Substitutions in a nanobody directed against an integron gene cassette protein

A tryptophan on a helix marked the site, flanked by a run of glutamates and a stretch of strand. The target was an integron gene cassette protein from Pseudomonadota, possibly one domain of it. All structures and binding changes described here were predicted, and none was measured.

Target sequence: MQVSVLVILFRGRERITIHDDSIKAWSELVQFVDASWSDSHATAQICPPTAEEERIQLFFSETGASYILGEADISALAARVLPMKD

Starting nanobody: QVQLQESGGGLVQAGGSLRLSCAASGRFIIIAIMGWFRQAPGKEREFVAAVTKFEGTTYYADSVKGRFTISRDNAKNTVFLQMNSLKPEDTAVYYCAGAPKIVLKLREEDVDYWGKGTQVTVSS

The predicted pose of the binder on its target:
Amino acid sequence: MQVSVLVILFRGRERITIHDDSIKAWSELVQFVDASWSDSHATAQICPPTAEEERIQLFFSETGASYILGEADISALAARVLPMKD
Amino acid sequence: QVQLQESGGGLVQAGGSLRLSCAASGRFIIIAIMGWFRQAPGKEREFVAAVTKFEGTTYYADSVKGRFTISRDNAKNTVFLQMNSLKPEDTAVYYCAGAPKIVLKLREEDVDYWGKGTQVTVSS
Repeated sequence: MQVSVLVILFRGRERITIHDDSIKAWSELVQFVDASWSDSHATAQICPPTAEEERIQLFFSETGASYILGEADISALAARVLPMKD
Repeated sequence: QVQLQESGGGLVQAGGSLRLSCAASGRFIIIAIMGWFRQAPGKEREFVAAVTKFEGTTYYADSVKGRFTISRDNAKNTVFLQMNSLKPEDTAVYYCAGAPKIVLKLREEDVDYWGKGTQVTVSS
């Protein structure tokens, strides 16, 4: 059973969400960027690119925020409690 | 940690075709863009092609456009490079490359994960 994990660091705060699959995690990342676009000084005056990948790249490069998008099989995770490291 | 394993290299005559594969195994980080660089003897490593996970956007170096096709099987975390109409100047070690973040253009400094490389030799 696969799950996807999204970690966003923005304005010094971590947001961690867990999703059924990577497409849902990606959708959450896109929604976060769209909701934050006008509130961020770095991006508020820039026309957001139509393509999602370009919009994501531009938002994080301009704001200095970061994200991690991960994917895991819960069966393997449940059998091991050791740290999950990059 | 992510590991990239190339296969499919070898010796082929000019005008021939070869298909490279790169399988990603591993840990928890999604590889948002995967692709290929190559390095001929005495030259700098150069970008060849890349494909993104979520939108499937493909990028090619000008020197390979129309001859090479990159594709990705997301279920197997595998990227393929179909190389047609091969020329002696395509002779190089081909490296699989991956990055966890989407970039507008995959540059060598953006790559977080490298394969060990596979030799492609195109004889005249």

Numbering ran sequentially along each chain, with no antibody scheme. At the start, the binder's CDR1 loop lay along target L69 to A72, CDR2 met target S22, W26, E52, E53 and L69, and CDR3 reached target W26, E53, E54, Q57 and Y67.

In round 1, F28->R in CDR1 and K101->G in CDR3 ranked far lower than the starting design. F28 had rested on target A72 and shared a backbone hydrogen bond with E71, while K101 had only grazed target S66 and Y67. The variant could not be placed reliably, leaving the cause unresolved.

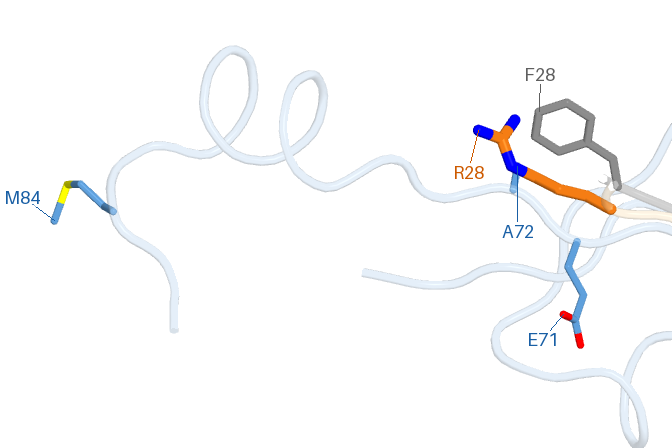
F28->R with target E71, A72 and M84, showing the old side chain in gray, the new in orange and target residues in blue. Each close-up shows one of several predicted models, with close polar atoms joined by dashes; a bond that most other predictions lack is treated as absent in the text.

Round 2, F54->I in CDR2, was predicted to bind worse. The phenylalanine had lain against target S22, W26 and L69. No dependable structure emerged, but a branched side chain may have covered this largely nonpolar patch less well than a flat ring.

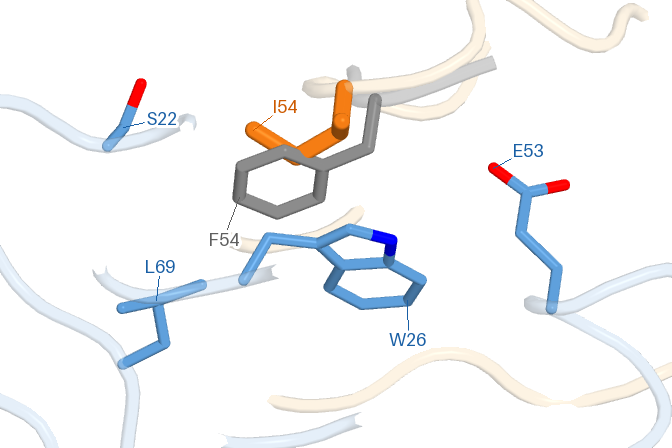
F54->I with target S22, W26, E53 and L69.

With F54->V in round 3, predicted affinity also fell. The binder's placement was again uncertain, though valine, smaller still, plausibly could not span target W26 and L69.

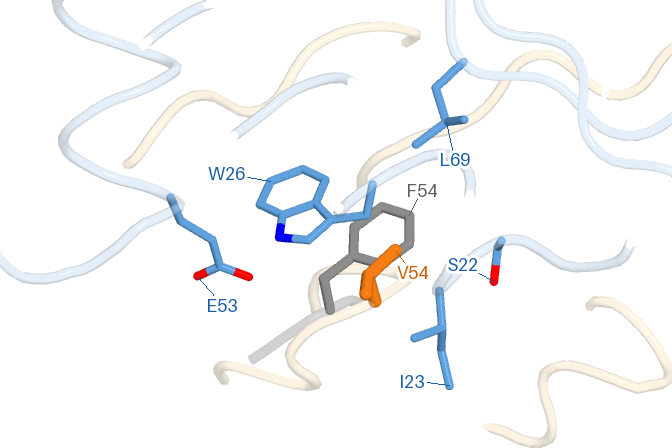
F54->V with target S22, I23, W26, E53 and L69.

Round 4 combined I30->L in CDR1 with G56->R in CDR2 and ranked worse. I30 had lain along target L69 to E71, bonded to the L69 backbone, and G56 had brushed target E53. Without a trustworthy model, neither substitution could be singled out.

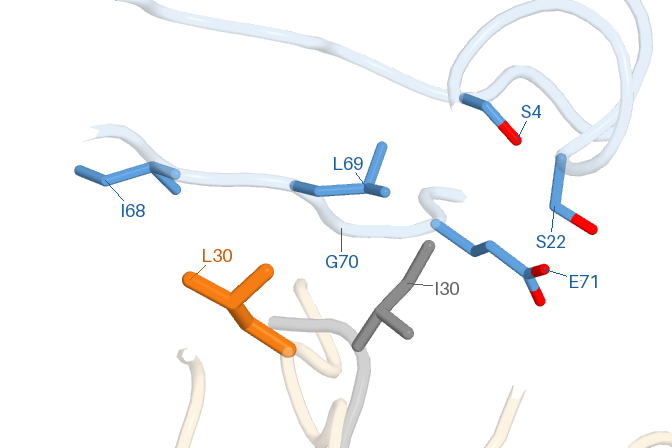
I30->L with target L69, G70, E71 and nearby residues.

In round 5, E55->D in CDR2 was predicted to diminish binding greatly. E55 had hydrogen-bonded to the backbone of target E52 and E53 despite sharing their charge. The shorter aspartate perhaps kept the repulsion while losing those bonds, although no reliable structure showed this.

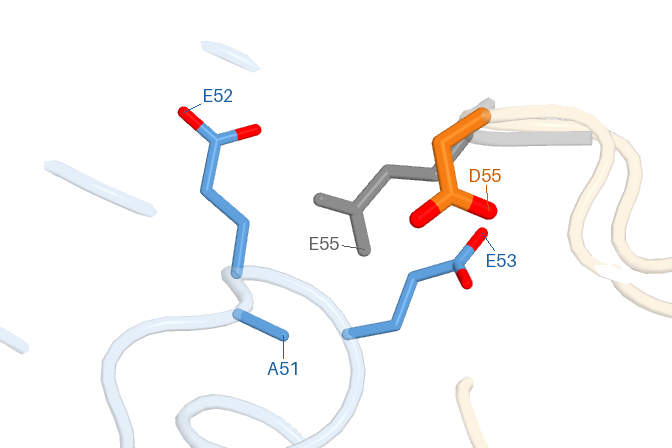
E55->D, laid onto the earlier design's pose, with target A51, E52 and E53.

Round 6, I30->V, left the ranking essentially unchanged. Valine kept the backbone bond to target L69 and the contacts from L69 to E71, so the missing methyl group seemed unimportant. The starting design remained the running best.

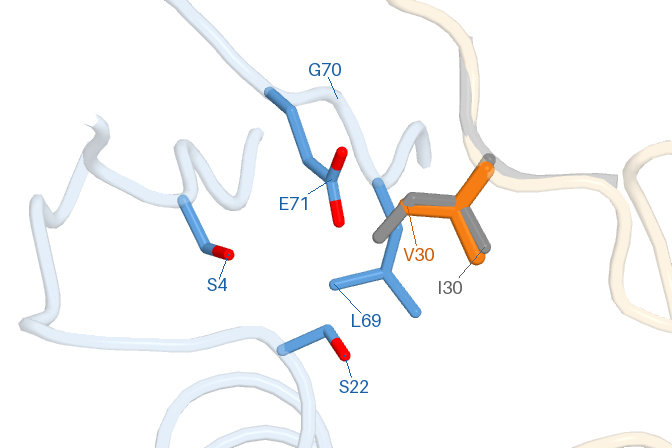
I30->V with target S4, S22, L69, G70 and E71.

In round 7, E55->K was predicted to bind better. Lysine gave up the glutamate's hydrogen bonds but formed a salt bridge with target E52 and leaned on W26 and E53. Turning repulsion into attraction probably explained the gain, and K55 entered the running best.

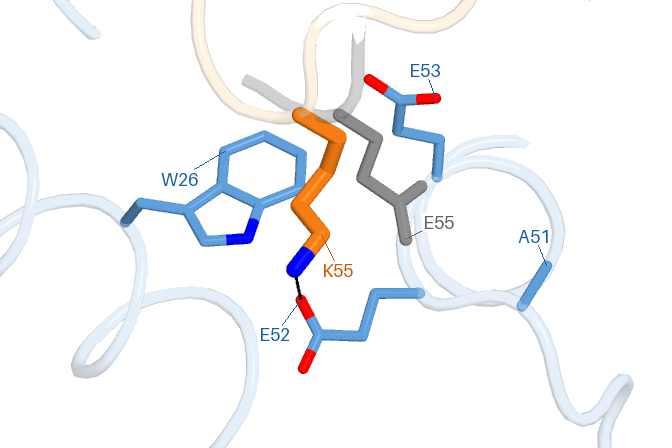
E55->K with target W26, A51, E52 and E53.

Round 8 paired F28->S with I29->E in CDR1 and ranked lower. F28 had by now covered target G70 to A72, whereas serine made only a backbone bond to E71, and binder position 29 lost its own backbone bond to that residue. New contacts, including a salt bridge from binder R27 to target E71, apparently did not compensate.

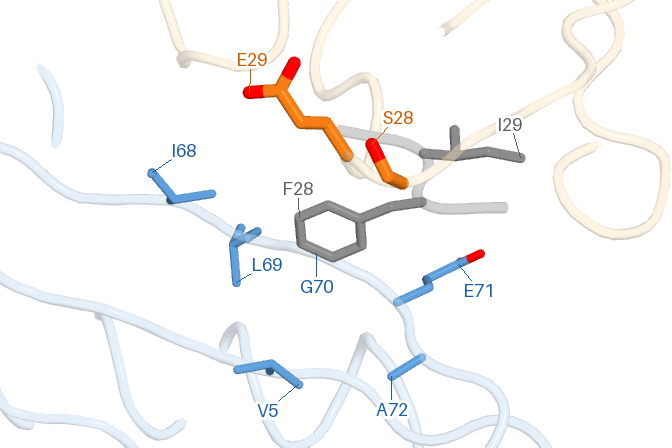
F28->S and I29->E with target V5 and I68 to A72.

In round 9, A32->V in CDR1 was predicted to boost binding. Alanine had made no steady contact, and valine only skimmed target W26 and L69. However, binder F54, K55 and P100 gained contacts with target I23, E52 and I68, respectively, suggesting that the added bulk settled the loops. V32 was carried forward.

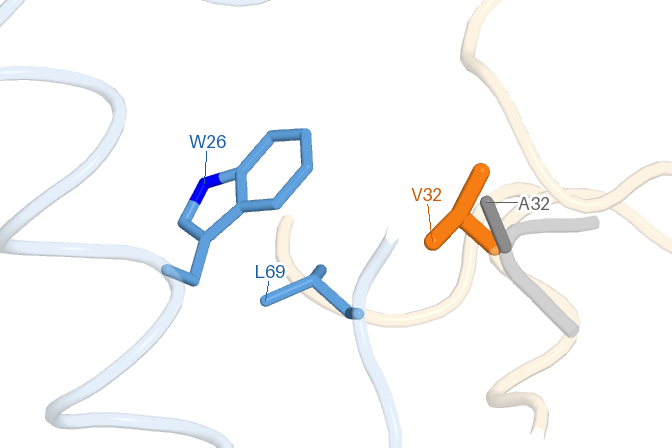
A32->V with target W26 and L69.

Round 10, F54->Y, ranked worse than the running best. Tyrosine stayed on target S22, W26 and L69 but lost I23. Its hydroxyl found no hydrogen-bond partner on the target, a likely cost beside a nonpolar surface.

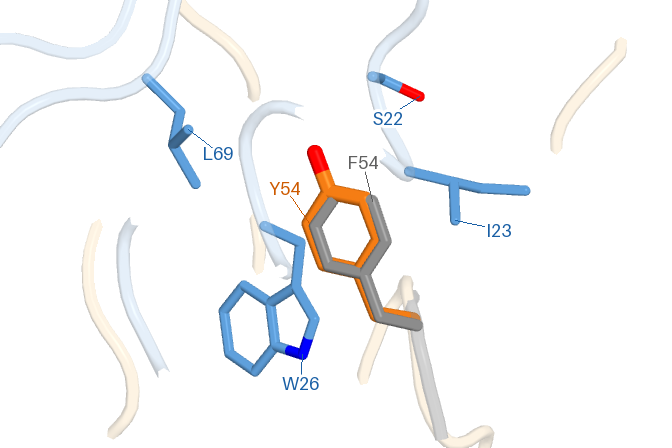
F54->Y with target S22, I23, W26 and L69.

In round 11, P100->Q in CDR3 ranked about level and was not kept. Proline had sat against target I68, while glutamine scarcely reached Y67 and I68, so that contact appeared dispensable.

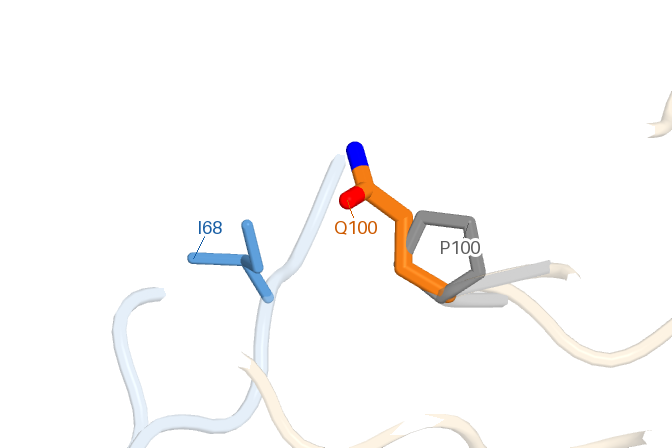
P100->Q with target I68.

With V32->L and F54->S in round 12, predicted affinity fell sharply. Leucine reached target Y67 and L69. Serine kept target W26 and hydrogen-bonded to E53 but lost S22, I23 and L69, and CDR1 shifted its backbone bonds. Loss of the ring was a plausible cause, though the two substitutions were not separated.

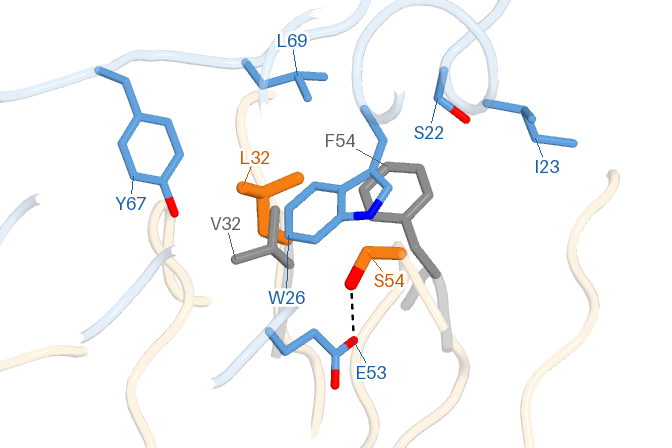
F54->S and V32->L with target S22, I23, W26, E53, Y67 and L69.

Round 13, F54->A alone, ranked far lower. Of the ring's target partners, alanine retained only W26, and CDR1 shifted as in the previous round. Removing the ring was thus enough for a large predicted loss, presumably because it left the patch uncovered.

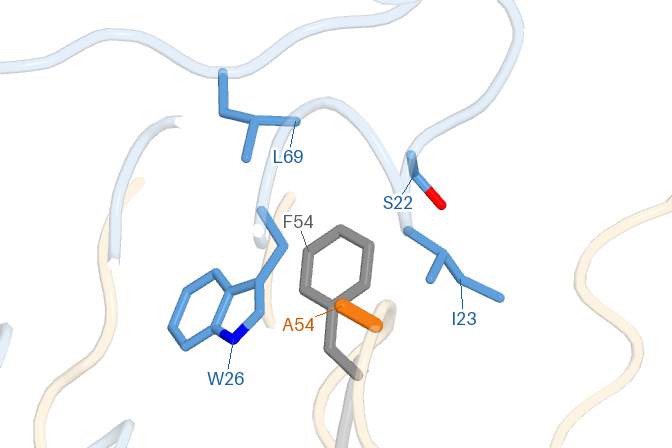
F54->A with target S22, I23, W26 and L69.

In round 14, T52->N and F54->Y, both in CDR2, ranked higher and joined the running best. Asparagine, like threonine, hydrogen-bonded to target E53, and it added contact with W26. Tyrosine again lost target I23 but now hydrogen-bonded to E71. In CDR1, R27 gained a backbone bond to target D73 and F28 spread onto target I68 and G70, while F28 and I30 lost their backbone bonds. Since F54->Y alone had ranked worse, N52 may have helped the hydroxyl find a partner, but T52->N was never tried by itself.

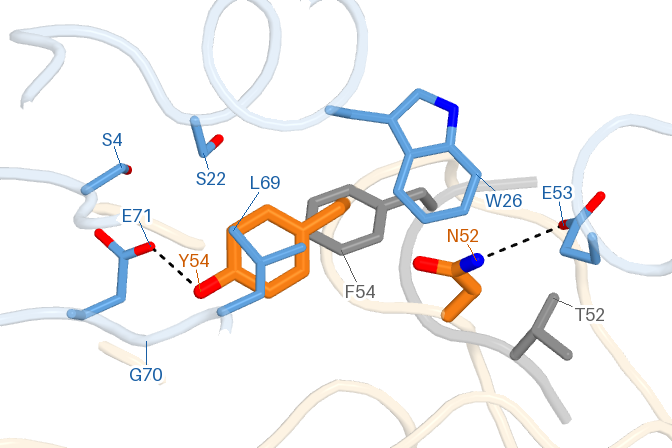
F54->Y and T52->N with target S22, W26, E53, L69 and E71.

Round 15, R27->K in CDR1, made no appreciable difference to predicted binding and was set aside. The bond to target D73 persisted, as expected of a backbone interaction, although binder N52 slipped off target W26.

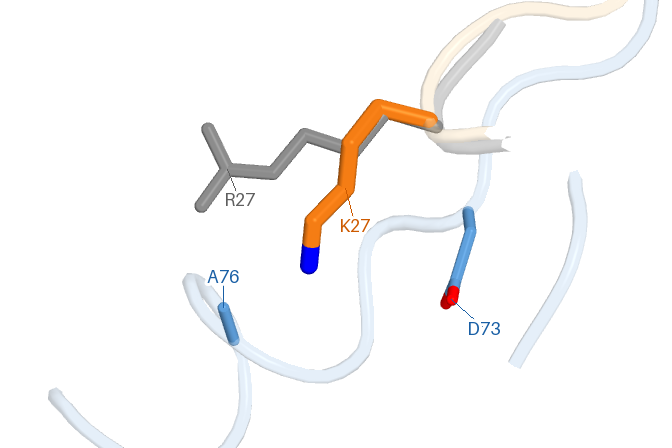
R27->K with target D73 and A76.

In round 16, R27->Y likewise ranked alongside the running best without replacing it. The same backbone bond to target D73 formed, suggesting that a positive charge mattered little here.

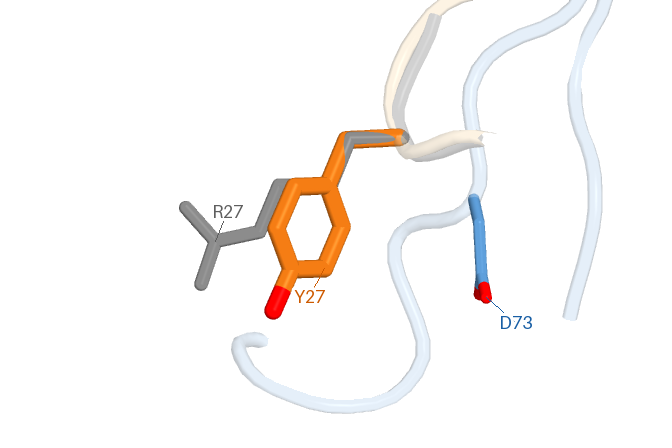
R27->Y with target D73.

Round 17, I29->K, left predicted affinity about where it was and was not retained. Lysine kept the backbone bond to target E71 and added a hydrogen bond to Q2, perhaps offset by binder F28 losing contact with target I68.

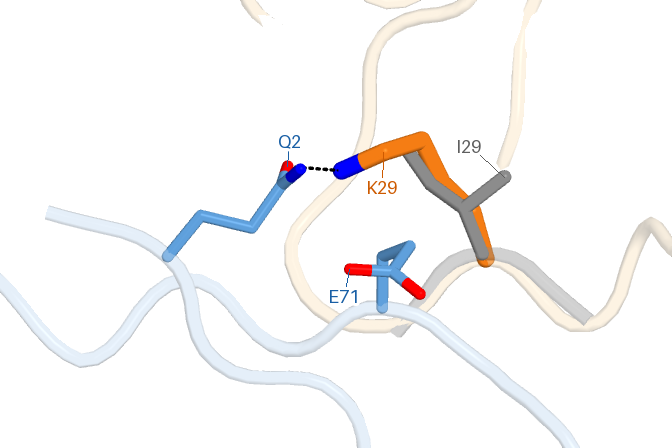
I29->K with target Q2 and E71.

In round 18, F28->L in CDR1 with I102->K in CDR3 was predicted to bind worse. F28 had covered target V5, I68 and G70 to A72, but leucine met only A72. K102 kept the backbone bond to target Y67 but lost isoleucine's packing against W26 and E53. Binder N52 and K101 also lost hydrogen bonds. Either substitution could have been responsible.

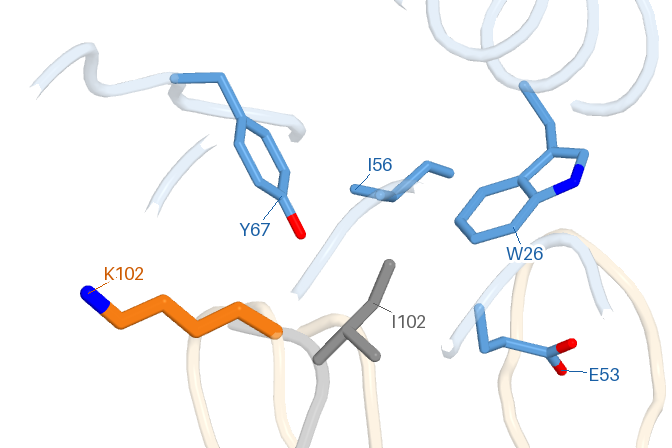
I102->K with target W26, E53, I56 and Y67.

The best design overall was that of round 14, carrying A32->V, T52->N, F54->Y and E55->K. It ranked far higher than the start, and its interface was modelled with confidence.

Final nanobody: QVQLQESGGGLVQAGGSLRLSCAASGRFIIIVIMGWFRQAPGKEREFVAAVNKYKGTTYYADSVKGRFTISRDNAKNTVFLQMNSLKPEDTAVYYCAGAPKIVLKLREEDVDYWGKGTQVTVSS

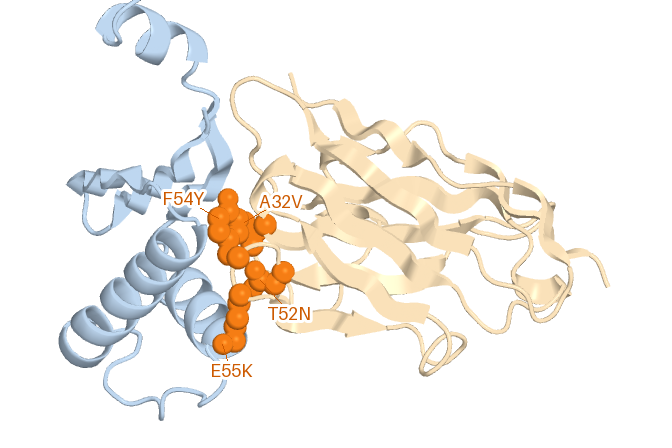
The whole final complex, with the target pale blue, the binder pale orange and side chains that differ from the start as orange spheres.

Taken together, the predictions favored a binder that surrounded target W26 and L69. Binder position 54 called for an aromatic ring, with tyrosine favored only alongside N52, when it hydrogen-bonded to target E71. Valine was preferred to alanine at binder position 32, and nonpolar I102 lay against target W26. At the acidic helix, the predictions favored a positive side chain at binder position 55 facing target E52, with neutral polar N52 and T57 bonding to target E53.

Along the target's strand, binder positions 27 and 29 paired through the backbone and tolerated some side-chain changes, while the ring of F28 supplied broad packing. The predictions argued against small or branched aliphatic residues at binder position 54 and acidic ones at 55. They also disfavored designs that replaced binder F28 or I102, although those positions were changed only in double substitutions.